Side-chain recognition between a minibinder and the G40P loader

A protein surface that mixes carboxylates with proline and aromatic rings sets a binder two tasks. Polar groups must be compensated for the water they give up, and the rings must be covered without crowding their neighbours. The site considered here, on the loader and inhibitor of G40P protein, posed both to a helical minibinder of 89 residues. All structures and changes in binding described below were predicted by computation, and none was measured.

Target sequence: MDSTEIISQLIQRRKDLHPDDPAIQEIWNEMVEVLKDNEEKTISLFNSSSKEELYWLSEIFEDLSFEFQSKKLIDCLLELQEKSPDIDMEDDILYAKESMNNDQ

Starting binder sequence: MSRLQSIAKRAIDTLFEMSRDQLERVERLTEYKRRTFGSGPLLDRVLEQARRLIAGRSEPLPIPPEPATKENITIMSQLARQARAIARN

Modelled complex:
């Protein structure tokens, strides 16, 4: 199954859970595992994602930043914020930026 | 302030935006994490702050120090992120 299709299914599973469900962490871990080995594919996925998909993906921006330690990822996220300022992801991008400085 | 303390502060600050129902959800989540991964000063402080807010007491508690291990950062990051998800939804 293509990584884009896997992420779409994980987003649907995330949407179906109440936010206090402990199972959410497992879904977040699975999303990170799918994406963490290929930064270029991750950036491509984010750039082709709908606003709804980005809303849900924003929950793992910090984890991916921690994994990639990449300014290129941060630049991608900032461009996404400019294109879609109506999505509530400013804090998630801030946290992604903070994740780069403290884990090296 | 350490990175671990900063992450814990994010979790605690999020609590002040929450309704009683949301605070009760975070209380249960934090109790679960404490049972599963062990107690520590910062998990205990998140739980204490949540319980005080449920009881109508709004004084912010200071953030205690705790050694910044990879495990503690991971657990606190998970808690802070889930608290944010509860507040957003």
């Amino acid at each position: 199954m293509d990584s884009t299709e896997i992420i779409s299914q994980l987003i649907q599973r995330r949407k179906d859970l109440h936010p206090d469900d402990p199972a959410i962490q497992e879904i977040w871990n699975e999303m990170v595992e799918v994406l963490k080995d290929n930064e270029e594919k991750t950036i491509s996925l984010f750039n082709s994602s709908s606003k709804e998909e980005l809303y849900w993906l924003s929950e793992i921006f910090e984890d991916l930043s921690f994994e990639f330690q990449s300014k290129k990822l941060i630049d991608c996220l900032l461009e996404l914020q400019e294109k879609s300022p109506d999505i509530d992801m400013e804090d998630d991008i801030l946290y992604a930026k903070e994740s780069m400085n403290n884990d090296q | 302030m350490s990175r671990l303390q900063s992450i814990a502060k994010r979790a605690i600050d999020t609590l002040f935006e929450m309704s009683r129902d949301q605070l009760e959800r975070v209380e249960r989540l934090t109790e679960y994490k404490r049972r599963t991964f062990g107690s520590g000063p910062l998990l205990d402080r998140v739980l204490e702050q949540a319980r005080r807010l449920i009881a109508g007491r709004s004084e912010p508690l200071p953030i205690p120090p705790e050694p910044a291990t990879k495990e503690n950062i991971t657990i606190m990051s998970q808690l802070a992120r889930q608290a944010r998800a509860i507040a957003r939804n």

The binder met the target mainly through its first, second and fourth helices. Each round compared one change with the baseline, the best design up to that point.

Round 1 made the change Gln82Arg in the binder's fourth helix. The glutamine had hydrogen-bonded to the backbone of target Pro19 and Asp21 while resting against Trp28. The change was predicted to be damaging. Arginine still touched Trp28 but made neither hydrogen bond, probably because it was too long to meet that loop. Contacts from binder Tyr32 to target Pro22 and from binder Ile86 to target Asp20 also disappeared.

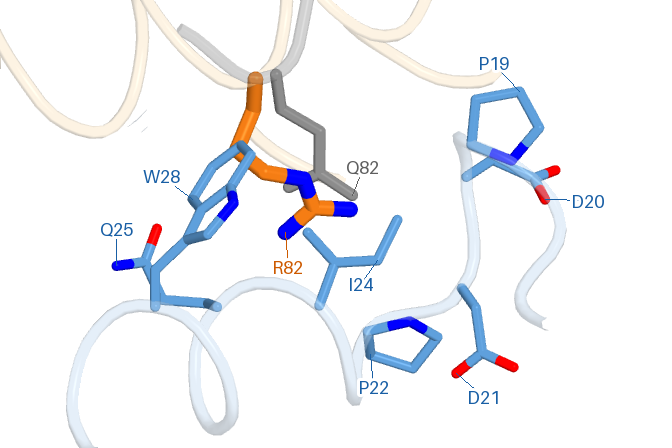
Gln82Arg near target Pro19, Asp21 and Trp28, with the old side chain in gray, the new one in orange and target residues in blue. In every panel, a dashed line is a polar contact in that particular model; a bond that most other predictions lack is treated as absent in the text.

Round 2 tested Arg10Lys in the first helix, where the arginine formed a salt bridge with target Glu62 and lay against Tyr95. This was predicted to be damaging. Lysine kept the ring contact but lost the bridge, and binder Arg25 lost its bridge to target Asp20. Positive charge alone seemed insufficient without arginine's reach and broad guanidinium group.

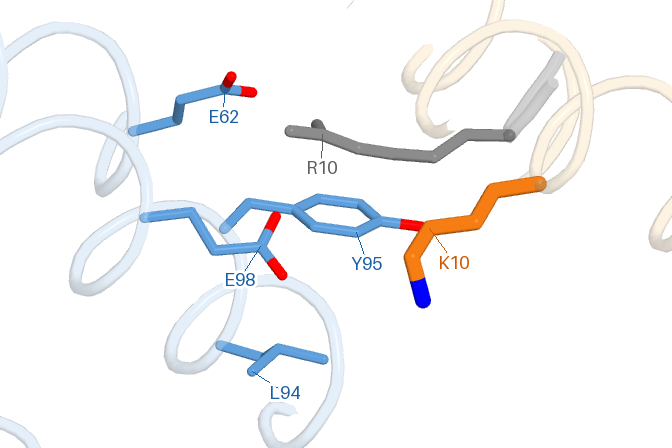
Arg10Lys beside target Glu62, Tyr95 and Glu98.

In round 3, Gln82Lys replaced the glutamine bonded to the target's loop backbone. The substitution was predicted to be severely damaging. The binder could no longer be placed reliably, so loss of the amide's hydrogen bonds was only a plausible cause.

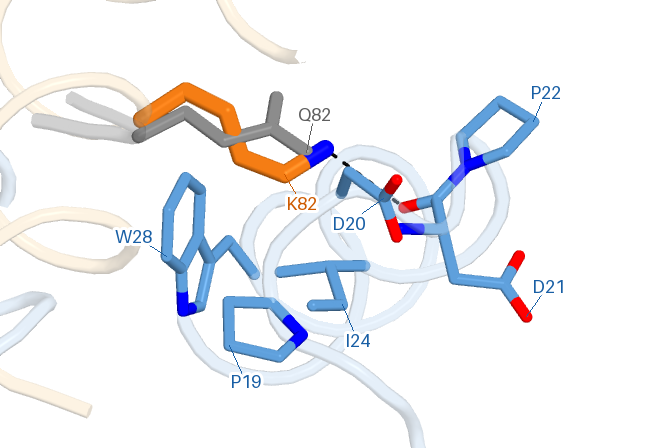
Gln82Lys with target Pro19, Asp21 and Trp28.

Round 4 exchanged the same hydrogen-bonding amide for a branched hydrocarbon, Gln82Ile, and was predicted to be damaging. Isoleucine touched target Trp28 but could not bond to the backbone. Binder Arg25 gained a contact with target His18, while binder Tyr32 left target Pro22. Covering the tryptophan was apparently only part of the glutamine's role.

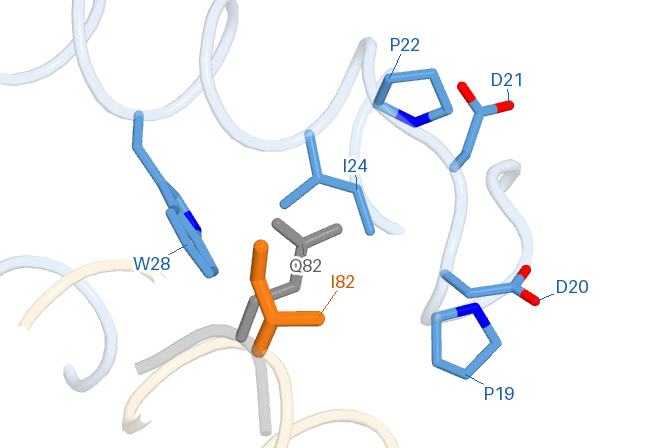
Gln82Ile among target Pro19, Asp21, Ile24 and Trp28.

Round 5 introduced Ile86His one turn along the fourth helix, where isoleucine leaned on target Pro19 and Asp20. It was predicted to be damaging. Histidine touched the same two residues, so the contacts did not explain the result, although a polar ring may have suited the proline less well.

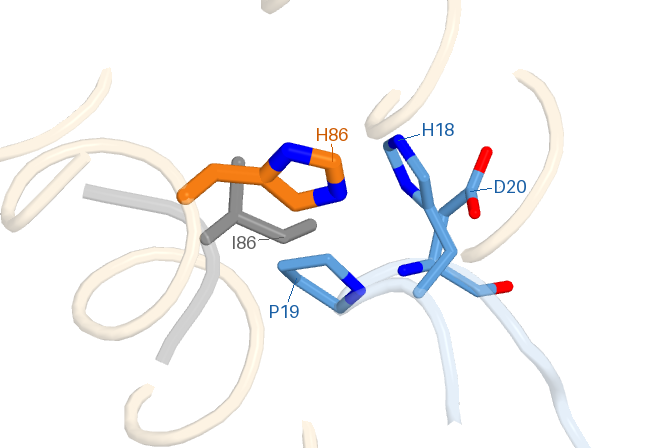
Ile86His next to target His18, Pro19 and Asp20.

In round 6, Arg10Tyr removed the cation that paired with target Glu62 and lay on Tyr95. The change was predicted to be strongly damaging, and no dependable model of the complex emerged. A neutral phenol presumably could not replace the salt bridge.

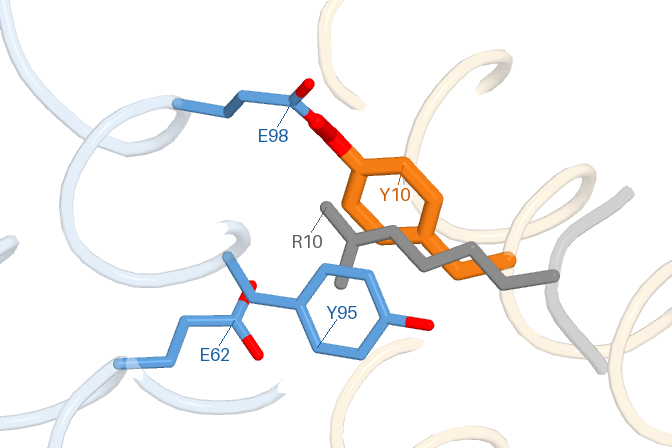
Arg10Tyr with target Glu62, Tyr95 and Glu98.

Round 7 made Arg81Ala in the fourth helix. This arginine touched target Trp28 and Glu59, hydrogen-bonded to the Glu59 backbone and formed a salt bridge with Asp63. Its removal was predicted to be tolerated, with little net effect. Alanine retained only the Trp28 contact. Binder Arg88 gained a bridge to target Asp92, and binder Arg25 lost its bridge to target Asp20. The arginine's polar bonds may have only just repaid the cost of confining it.

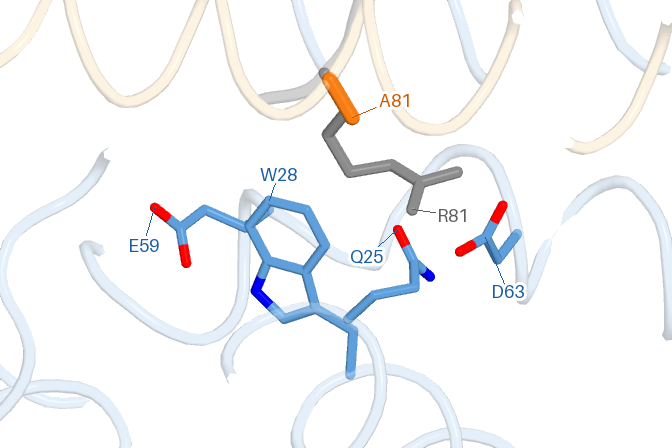
Arg81Ala facing target Trp28, Glu59 and Asp63.

Round 8, Ile86Phe, enlarged the side chain resting on target Pro19 and Asp20. The larger residue was predicted to be damaging. Both contacts survived, but binder Tyr32 parted from target Pro22. Taken with histidine, this suggested that a ring fitted poorly here whatever its polarity.

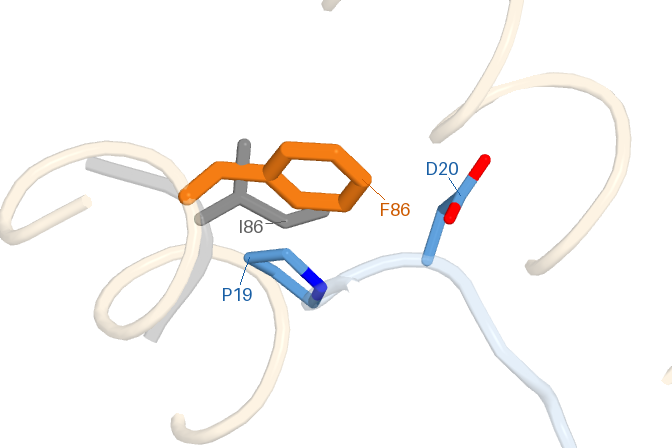
Ile86Phe beside target Pro19 and Asp20.

In round 9, Gln82Tyr put a phenol in place of the amide lying between the target loop and Trp28. This was predicted to be highly damaging and left the binding arrangement uncertain. A rigid ring probably could not reproduce glutamine's hydrogen-bond geometry.

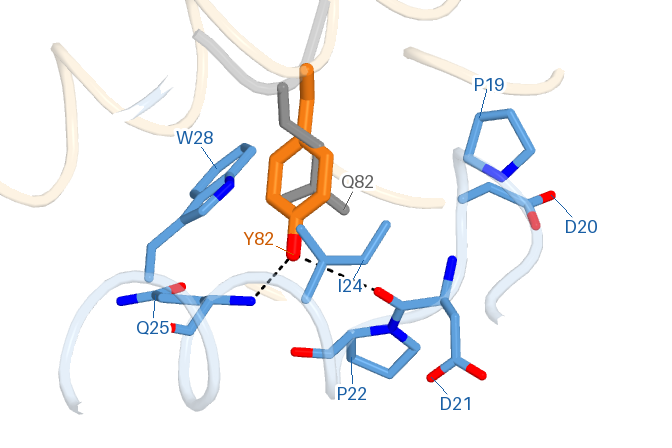
Gln82Tyr near target Pro19, Asp21, Gln25 and Trp28.

Round 10 applied Arg10Val to the binder's partner for target Glu62 and Tyr95. It was predicted to be severely damaging. No trustworthy complex was obtained, but valine was presumably too short, and lacked the charge, to engage the glutamate. The starting design remained the baseline.

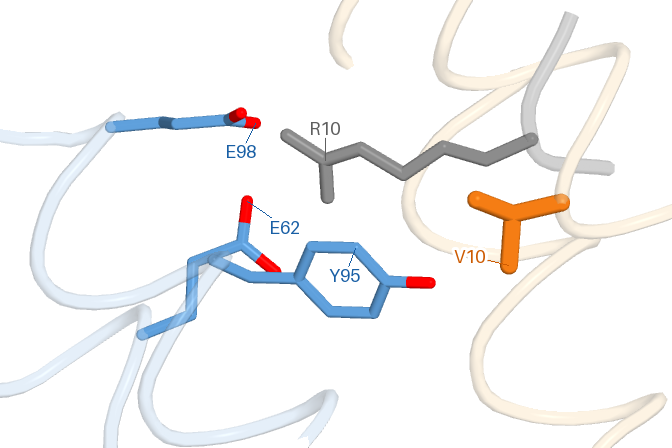
Arg10Val opposite target Glu62, Tyr95 and Glu98.

Round 11 tried Arg81Lys at the position contacting target Trp28, Glu59 and Asp63. The change was predicted to be advantageous and entered the baseline. Lysine preserved the Trp28 contact, the backbone hydrogen bond and the salt bridge, and settled closely against Asp63. Binder Arg88 also bridged to target Asp92, as it had with alanine. The slimmer cation may have kept the useful polar bonds with less crowding.

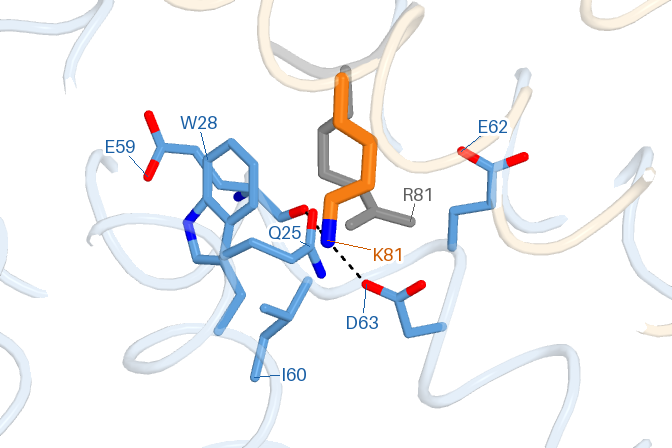
Arg81Lys among target Trp28, Glu59 and Asp63.

Round 12 made Arg3Tyr in the first helix. The arginine, initially beside target Ser99, now rested on Phe66. Tyrosine was predicted to be advantageous and was kept. It hydrogen-bonded to target Glu62 and touched Phe66, Glu98, Ser99 and Asn102. A broad ring with a polar tip appeared to suit this mixed aromatic and acidic patch.

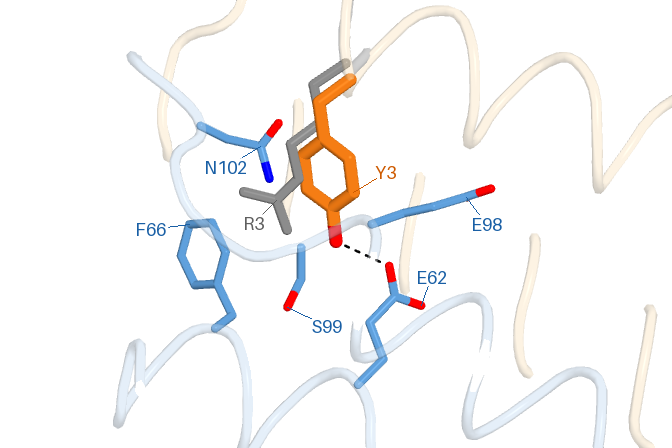
Arg3Tyr with target Glu62, Phe66, Glu98, Ser99 and Asn102.

In round 13, Gln78Asn shortened a fourth-helix amide that touched target Gln25. Predicted to be advantageous, it was carried forward. Asparagine kept that contact, reached target Trp28 and hydrogen-bonded to Asn29. In the binder's second helix, Leu29 met target Pro22, while Lys33 hydrogen-bonded to target Gln25 and Phe37 lay against it. Binder Lys81 loosened its close fit to target Asp63, and binder Arg84 lost bridges to target Asp88 and Asp91. The shorter side chain probably let the helices settle differently, with gains that outweighed those losses.

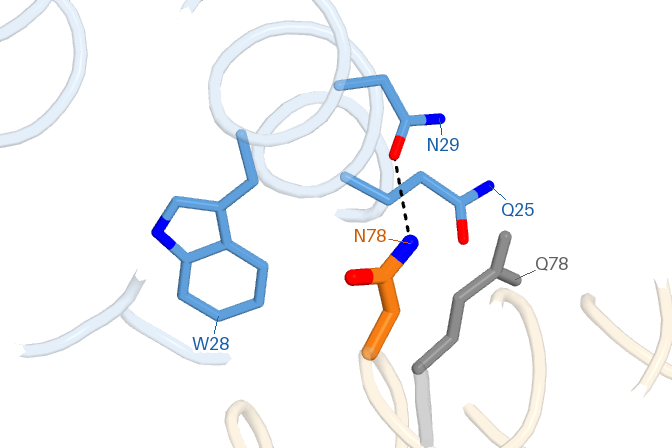
Gln78Asn beside target Gln25, Trp28 and Asn29.

Round 14 reversed a charge with Arg10Glu. In this baseline the arginine bridged both Glu62 and Glu98 of the target and still touched Tyr95. The reversal was predicted to be strongly damaging. Glutamate stayed on Tyr95 but sat near both carboxylates, making repulsion a likely cause. Binder Arg88 also lost its bridge to target Asp88.

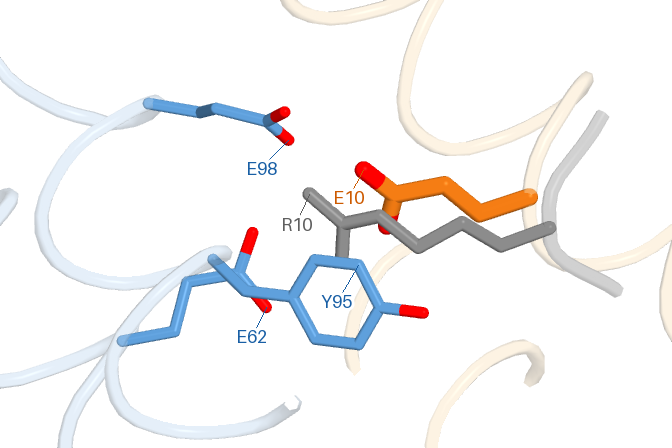
Arg10Glu near target Glu62, Tyr95 and Glu98.

Round 15 repeated Arg10Tyr, this time replacing an arginine paired with both target glutamates. It was again predicted to be severely damaging. Tyrosine kept only the contact with target Tyr95, suggesting that losing the salt bridges was costly even without added repulsion.

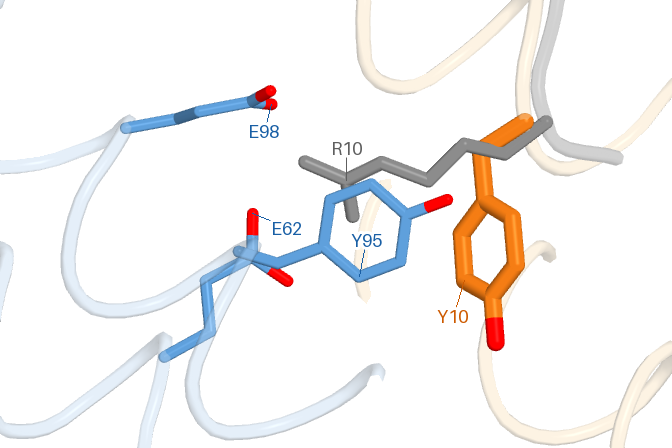
Arg10Tyr alongside target Glu62, Tyr95 and Glu98.

Round 16 introduced Ala85Leu in the fourth helix, where the methyl group touched target Pro19. Leucine was predicted to be advantageous and joined the baseline. It spanned target Pro19 and Trp28, probably burying nonpolar surface that alanine could not reach.

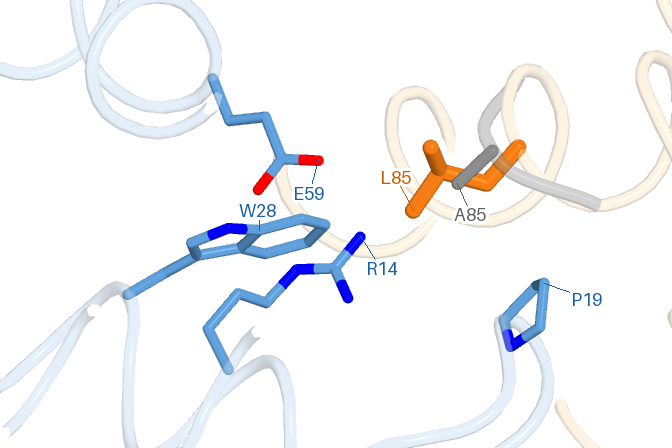
Ala85Leu with target Arg14, Pro19, Trp28 and Glu59.

In round 17, Met18Ala trimmed a binder loop residue that had no persistent contact with the target. The change was predicted to be neutral and was not retained. Alanine likewise stayed clear of the target, which probably explained the result, although binder Gln82 picked up a contact with target Ile24.

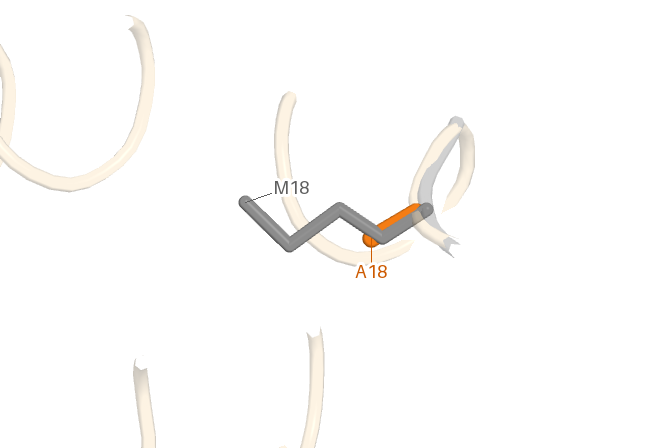
Met18Ala in the binder, with no target residue near enough to be drawn.

Round 18, Ile86Val, took one carbon from the side chain against target Pro19 and Asp20. It was predicted to be tolerated without benefit, and the baseline kept isoleucine. Valine held both contacts, while binder Tyr3 regained target Asn102 and binder Arg84 its bridge to target Asp91. A compact, branched hydrocarbon seemed sufficient where the rings had fared worse.

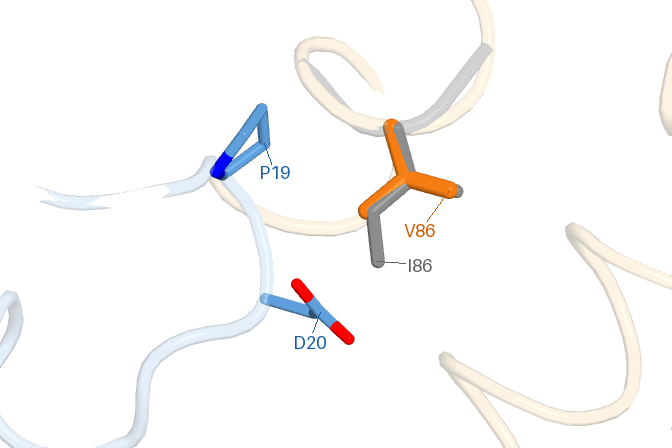
Ile86Val next to target Pro19 and Asp20.

Round 19 tested Ser77Tyr in the fourth helix, where serine hydrogen-bonded to target Asp63. The exchange was predicted to be neutral, so serine stayed. Tyrosine gave up the hydrogen bond and lay across target Glu62 and Asp63, apparently an even trade.

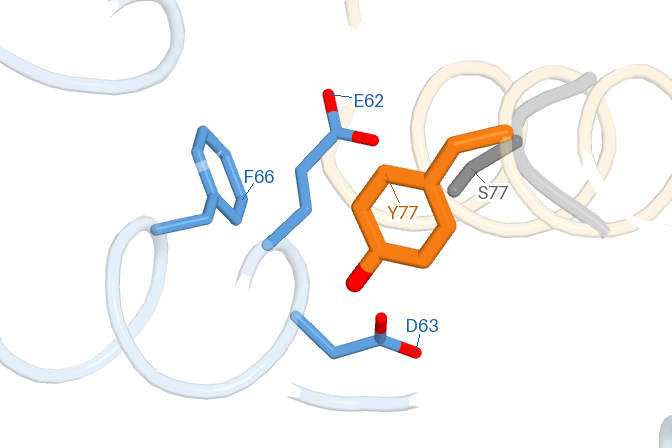
Ser77Tyr near target Glu62, Asp63 and Phe66.

The best design of the series combined Arg3Tyr, Gln78Asn, Arg81Lys and Ala85Leu. It was predicted to bind far better than the start, and its interface was modelled with confidence.

Final binder sequence: MSYLQSIAKRAIDTLFEMSRDQLERVERLTEYKRRTFGSGPLLDRVLEQARRLIAGRSEPLPIPPEPATKENITIMSNLAKQARLIARN

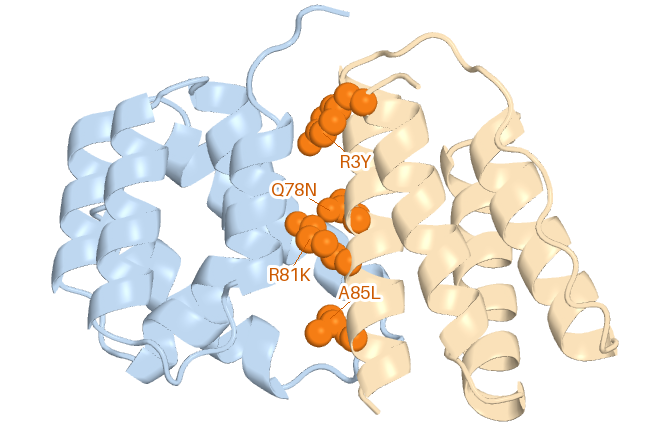
The whole final complex, with the target in pale blue, the binder in pale orange and side chains that differ from the start as orange spheres.

The predictions favored a binder whose fourth helix surrounded target Trp28 while bonding to the polar groups nearby. On that helix, Asn78 offered a short amide to target Asn29, and Lys81 a slender cation to target Asp63 and the Glu59 backbone. Binder Gln82 held the backbone of target Pro19 and Asp21, and binder Leu85 covered the proline and tryptophan together. Position 86 was best served by isoleucine or valine. On the first helix, the predictions favored arginine at position 10 for target Glu62 and Glu98, and tyrosine at position 3 for the patch around target Phe66.

They disfavored rings at binder position 86 and every tested replacement of Arg10 or Gln82, whereas positions 18 and 77 accepted the alternatives tried. Acidic as the target was, positive charge alone was a poor guide: predicted binding appeared to depend on whether each side chain had the length and shape to meet its particular partner.